Reading a minibinder interface on a CoA-binding domain

The target is a CoA-binding domain-containing protein from Bacillota, and the sequence used here may be a single domain of it. The binding site spans several helices and loops and mixes nonpolar side chains with charged ones, many of them acidic.

Target sequence: MDIIEKNKKEMLQKKIWAVVGATPDTEKFGYKIYKKLKNHNYTVYAVNPKYKEIEGDKVYDSLKNLPGKPDCVDMVVGPQISKQVLEEIKSLEISYVWFQPGTFDEEVIDKAEDYGLNIVYYDCVLVALDE

The binder is a 72-residue miniprotein that meets this site with two helices.

Starting binder sequence: NKLTEPEYREVIRRLRNAFVPLNARNQKLIHFVFFSKPSGGERARTLEEIERVKAIIYGLMDIRRRVIKAHQ

Structure prediction before any mutation:
């Protein structure tokens, strides 16, 4: 089993997730991922500075303002924002990051690996949860 | 075994040129599975293609890391 498949299996066994880029827009990945994770018995925090709530659930403006440390971050933002969020992930000692399609470039992956993070990329948590 | 600076830049350029279209294709395939919700054989074939493209991309990233480390 390669390291990314190992990380994927480990993440799916965790309990507390944060979705960075969660949104109330039902047509976007950020909404669908947030709802799908909630429906699969995970504790899920929505993180997006642009919104206050999603269907009555609180949205936090940053990872540092979460009421508890998540085990896993699902990244649903563009590469420039992903790079910035990785600094916060490092400082909060969060170890697992799942990059959704469109959230990374080579530099983002280099940074995550340099920080020693356990990452998944080129896989979609929506598809993985349907397996 | 060490690359000259022009050889290093050329290898990195070729790796990027291989990466970009595969990255775009994989994103489209994953988007197709999720939004178009194909079923049966089409879903299975699409998931298999996602896995093939993913394996190639992971290989390119591994080569890239090794080239960067060797150049340092």

At the start, binder helix 1 runs from target Glu106 and Tyr122, past Pro101, to Phe29 and Leu126. Binder helix 2 lies against the target loop holding Tyr121, Tyr122 and Asp123, and against the target helix bearing Glu106, Ile109, Asp110 and Glu113. All structures and binding effects described here come from computation, not experiment. Each variant is compared with the parent sequence, meaning the best design up to that point.

What does F19R do in binder helix 1?

Prediction: F19R is expected to hurt binding. Binder Phe19 rests against target Glu106 and Tyr122. Arginine could in principle pair with the glutamate, but the variant cannot be placed reliably on the target, so no such pairing is established. Losing the nonpolar ring is a plausible cost. The parent sequence stays.

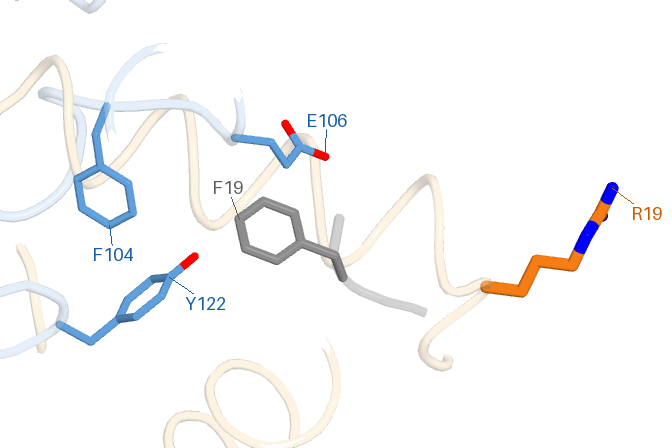
F19R laid onto the parent's pose, with the old side chain in gray, the new one in orange, and target Phe104, Glu106 and Tyr122 in blue. Only one of the repeated predictions is pictured each time, with dashes for its possible hydrogen bonds; the text follows the consensus of the predictions, so the two can differ.

How does F35L+K54W+M61W, which alters both helices, fare?

Prediction: The modelled affinity is lower. In the parent, binder Phe35 touches target Phe29 and Lys32, binder Lys54 lies along target Tyr122 and forms a salt bridge with Asp123, and binder Met61 sits among target Glu106, Ile109 and Tyr121. The variant's binding mode is uncertain. Lost charge or the bulk of two tryptophans could matter, but no single substitution can be blamed, and none is kept.

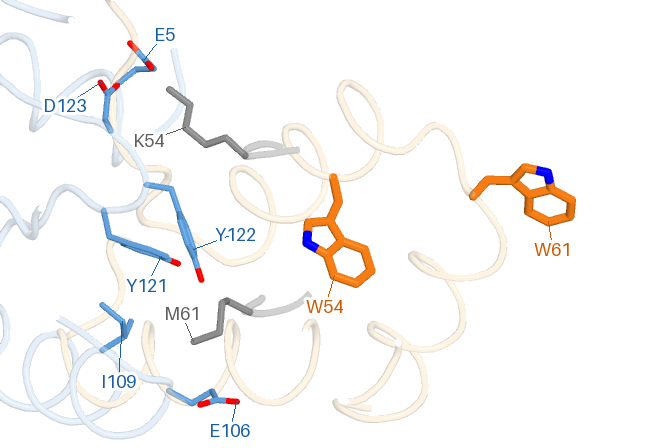
M61W and K54W overlaid on the parent's pose, with target Glu5, Glu106, Ile109, Tyr121, Tyr122 and Asp123.

What follows from I57L, an exchange of isomers in helix 2?

Prediction: I57L is predicted to stabilize the complex greatly. Binder residue 57 contacts target Tyr122 both before and after, while binder Phe19 and Asn23 ease away from that tyrosine. The contacts alone do not explain the gain. Leucine branches farther from the backbone than isoleucine and generally suits helices better, so it may improve the fit against the ring or steady the helix. This variant becomes the parent sequence.

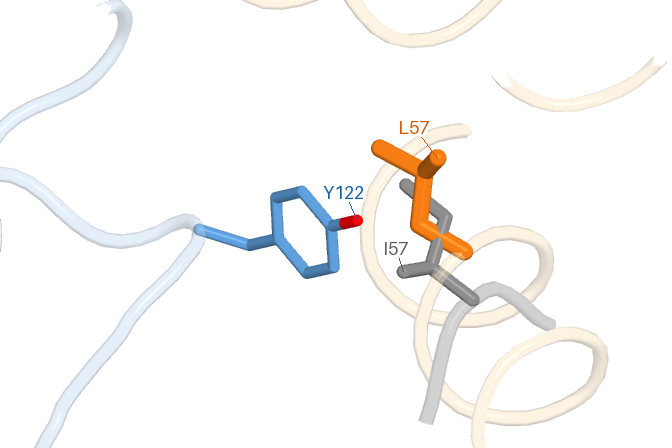
I57L beside target Tyr122.

What happens with K54L, about a turn earlier in the same helix?

Prediction: Computed affinity is much lower. Binder Lys54 sits near the like charge of target Lys8, but it also lies against target Tyr122 and pairs with Asp123. Leucine would remove the repulsion and the salt bridge together. No dependable structure emerges, though the result suggests that the bridge is worth more than the repulsion costs. Lys54 stays.

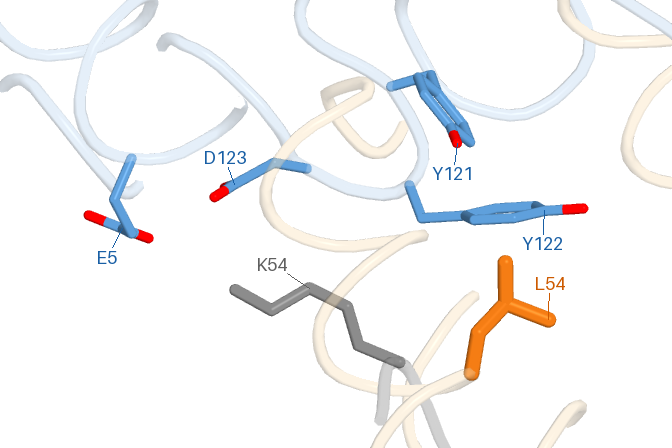
K54L superimposed on the parent's pose, with target Glu5, Tyr121, Tyr122 and Asp123.

How does the binder respond to F19N?

Prediction: By the model, this variant is far less likely to bind. In the current parent, binder Phe19 leans on target Glu106, and where the asparagine would sit is unresolved. Since both arginine and asparagine do poorly here, the position seems to prefer a nonpolar side chain, perhaps to cover the hydrocarbon part of the glutamate. The parent is unchanged.

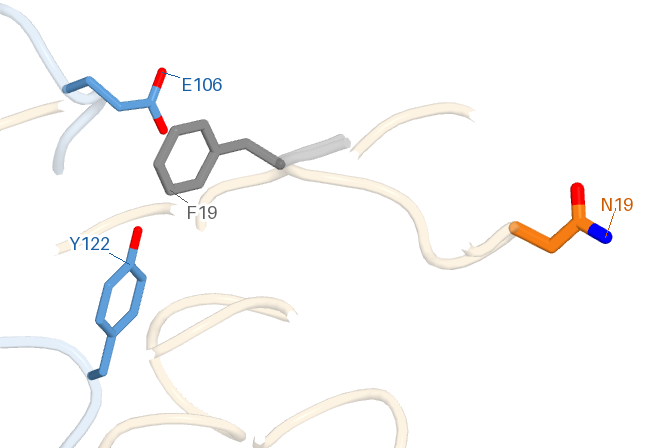
F19N laid onto the parent's pose, near target Glu106 and Tyr122.

What is the effect of introducing three charges with N26D+L57K+Y58E?

Prediction: The combination is expected to destabilize the complex severely. Binder Asn26 only grazes target Pro101 and Tyr122, whereas binder Leu57 presses on Tyr122. Binder Tyr58 nestles against target Ile4, Tyr121 and Tyr122 and hydrogen bonds to the Tyr121 backbone. The variant has no trustworthy placement. Burying charges on this largely nonpolar patch is probably costly, although the three effects cannot be separated. All are dropped.

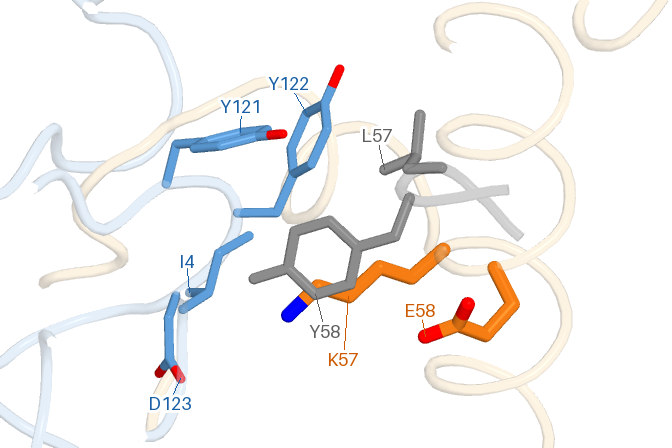
Y58E and L57K overlaid on the parent's pose, with target Ile4, Tyr121, Tyr122 and Asp123.

What comes of M61L, which trades one nonpolar side chain for another?

Prediction: Modelled binding is sharply reduced. Binder Met61 reaches from helix 2 to target Glu106, Ile109 and Tyr121, and the leucine's contacts cannot be assigned with confidence. Methionine is long, unbranched and flexible, so it may fit a space that the shorter, forked leucine cannot. Nonpolar character alone appears insufficient, and Met61 is retained.

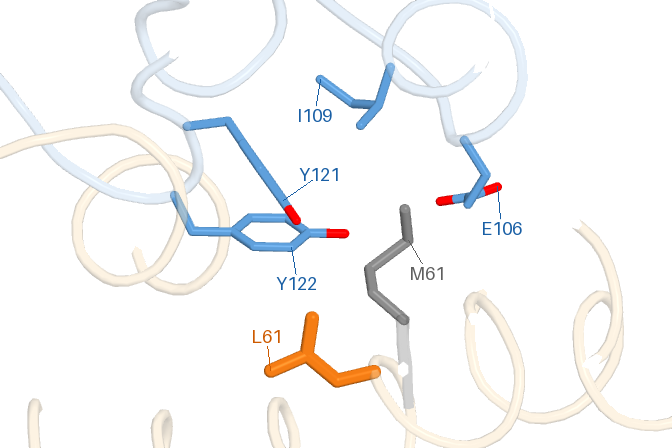
M61L superimposed on the parent's pose, among target Glu106, Ile109, Tyr121 and Tyr122.

How does F19R+Q27K+F34V, spread along helix 1, compare with the parent?

Prediction: Its predicted affinity is far lower. In the parent, binder Phe19 meets target Glu106, binder Gln27 meets target Pro101 and Gly102, and binder Phe34 meets target Leu126 and Val127. The new arrangement is too uncertain to interpret. F19R is a suspect because it is unfavorable alone in the starting design, but this variant isolates none of the three. The parent sequence stands.

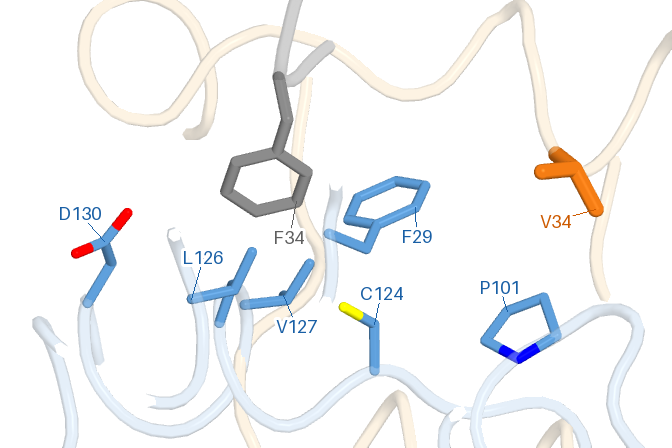
F34V from this variant laid onto the parent's pose, with target Phe29, Pro101, Cys124, Leu126, Val127 and Asp130.

Where does F35L+K54Y+R64Y leave the complex?

Prediction: The set is expected to hurt binding badly. Binder Phe35 lies against target Glu27, Phe29 and Lys32, while binder Lys54 and Arg64 form salt bridges with target Asp123 and Asp110, respectively. The model cannot settle on a placement for the variant. Neutral tyrosines cannot replace those charge pairs, and leucine offers less surface than phenylalanine, so any of the changes may contribute. None is carried forward.

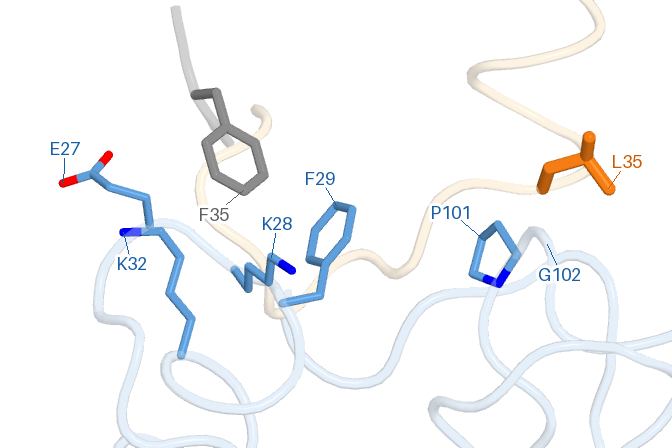
F35L from this variant overlaid on the parent's pose, with target Glu27, Lys28, Phe29, Lys32, Pro101 and Gly102.

What does Y58K do in helix 2?

Prediction: Y58K is predicted to destabilize the complex. Binder Lys58 forms a salt bridge with target Asp2, but gives up the tyrosine's contacts with target Ile4, Tyr121 and Tyr122, including the backbone hydrogen bond. Elsewhere, binder Arg16 gains contact with target Glu106, and binder Phe19 with target Phe104 and Asp105. These additions apparently fail to repay the loss, so Tyr58 stays.

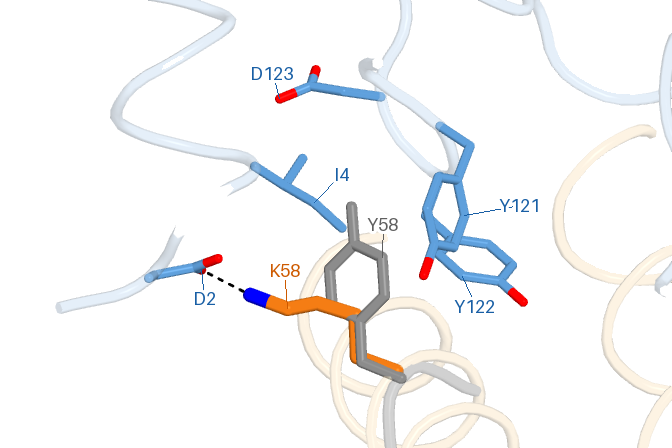
Y58K with target Asp2, Ile4, Tyr121, Tyr122 and Asp123.

How does R64L, farther along helix 2, affect binding?

Prediction: The variant is much less likely to bind, by the model. Binder Arg64 runs alongside target Glu106 and pairs with Asp110. No reliable geometry is available for the leucine, but it would offer these acids no compensating charge. Together with the variant containing R64Y, this suggests that a positive side chain matters here. Arg64 is kept.

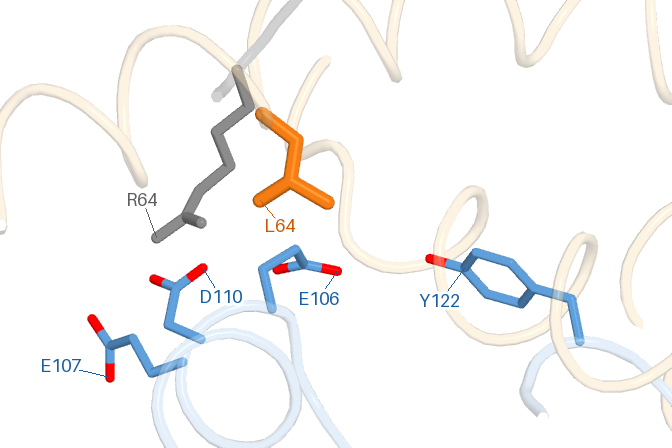
R64L superimposed on the parent's pose, with target Glu106, Glu107, Asp110 and Tyr122.

What happens when F34V is made alone?

Prediction: Computed affinity is much higher. Binder Phe34 contacts target Leu126 and Val127, whereas Val34 keeps Leu126 and trades Val127 for target Phe29. Binder Asn26 also gains a hydrogen bond to the backbone of target Tyr122. The smaller side chain may let helix 1 seat more snugly. The poor showing of F19R+Q27K+F34V against this same parent therefore points to one or both companions, and shows how a group can mask a useful substitution. F34V joins I57L in the parent sequence.

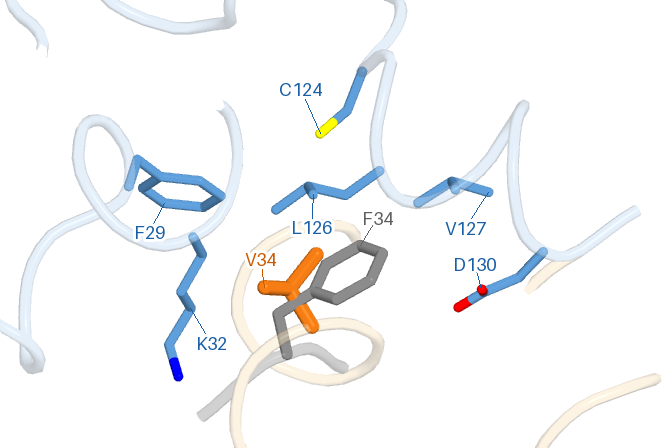
F34V with target Phe29, Lys32, Cys124, Leu126, Val127 and Asp130.

What does F19I+N23S+Q27K do to this parent?

Prediction: Modelled binding is improved. Binder Ile19 keeps the phenylalanine's contact with target Glu106, consistent with a nonpolar preference there. Binder Asn23 brushes target Glu106 and Tyr122, and Ser23 brushes only Tyr122. Binder Lys27 touches target Gly102 as well as the Pro101 that glutamine reaches. Meanwhile, binder Met61 picks up contact with target Tyr121, and binder His31 leaves target Phe29. The gain cannot be assigned to any one substitution, and all three enter the parent sequence.

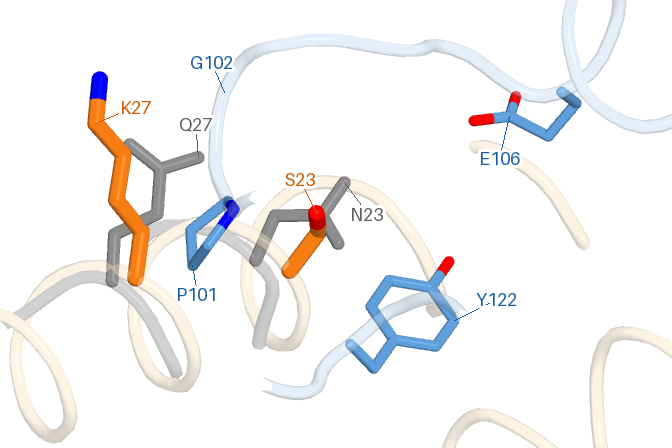
Q27K and N23S with target Pro101, Gly102, Glu106 and Tyr122.

What is the effect of Y58L?

Prediction: Computed binding is essentially unchanged. Binder Leu58 still touches target Ile4, Tyr121 and Tyr122 but lacks the hydrogen bond to the Tyr121 backbone. Elsewhere, binder Met61 gains target Tyr122, binder Ile19 loses target Glu106, and binder Glu51 approaches the like-charged target Asp123. Set beside Y58K, this suggests that nonpolar contact matters more here than the hydrogen bond. With no clear gain, the parent keeps Tyr58.

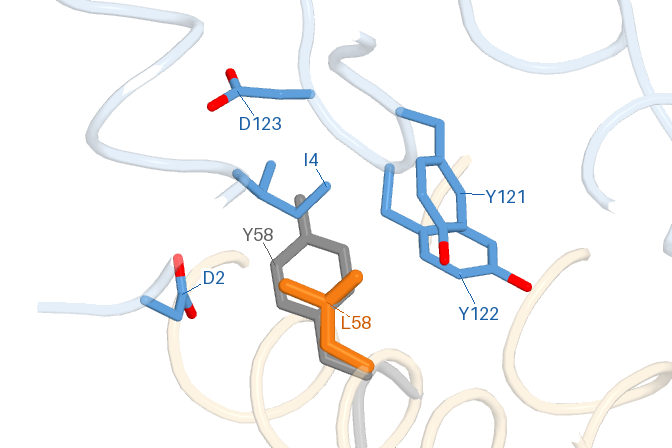
Y58L with target Asp2, Ile4, Tyr121, Tyr122 and Asp123.

How does N26E in helix 1 fare?

Prediction: The expected affinity is about the same. Binder Glu26 remains against target Tyr122 but loses the asparagine's hydrogen bond to its backbone, and binder Ile30 loses contact with target Asp123. That hydrogen bond seems dispensable, which makes it an unlikely sole explanation for the benefit of F34V. Asn26 stays.

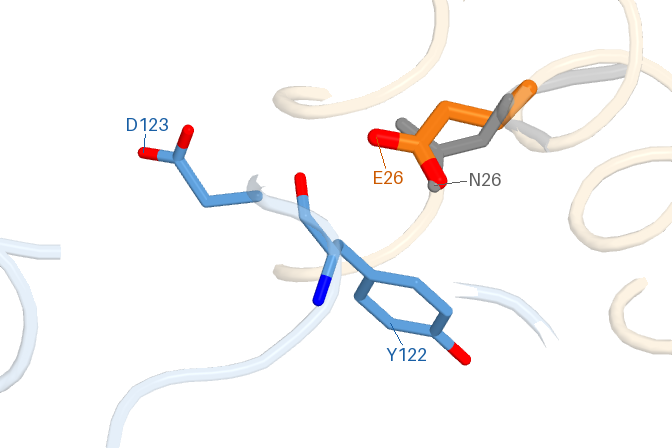
N26E beside target Tyr122 and Asp123.

What does I68V do toward the end of helix 2?

Prediction: I68V is expected neither to help nor to hurt appreciably. Binder Ile68 only skims target Asp110, and the shorter valine has no persistent contact with the target. The position probably lies too near the edge of the interface for one methyl group to matter. The parent keeps Ile68.

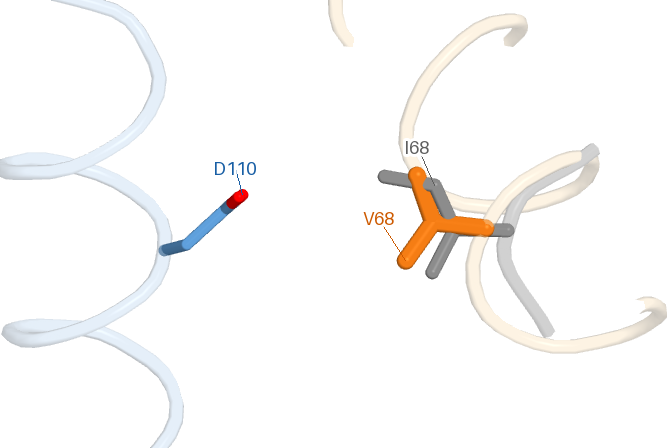
I68V near target Asp110.

The best design overall carries F19I+N23S+Q27K+F34V+I57L. Its predicted affinity is far higher than that of the starting design, and its interface is modelled with confidence.

Final binder sequence: NKLTEPEYREVIRRLRNAIVPLSARNKKLIHFVVFSKPSGGERARTLEEIERVKAILYGLMDIRRRVIKAHQ

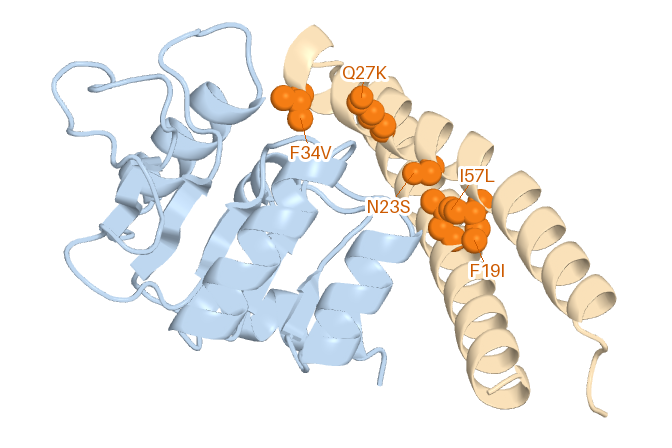
The whole final complex, with the target in pale blue, the binder in pale orange and the side chains that differ from the start as orange spheres.

The predictions favor a binder that surrounds target Tyr121 and Tyr122 with well-fitted nonpolar side chains and flanks them with positive charges. On binder helix 2, that means leucine at 57, tyrosine or leucine at 58, and methionine at 61, with Lys54 paired to target Asp123 and binder Arg64 to target Asp110. Binder Arg16 and Arg65 add modelled salt bridges to target Glu106 and Glu113, though neither is varied here.

On binder helix 1, the predictions favor a nonpolar residue at 19 and the compact valine over phenylalanine at 34, facing target Phe29 and Leu126. Binder Ile19, Ser23 and Lys27 are supported as a set, while binder Ile30 and Phe35 supply contacts whose individual worth is untested. Binder positions 26 and 68 tolerate glutamate and valine, respectively. By the model, the changes to avoid are arginine or asparagine at 19, charge on the nonpolar patch around 58, leucine in place of Met61, and loss of the positive side chains at 54 and 64.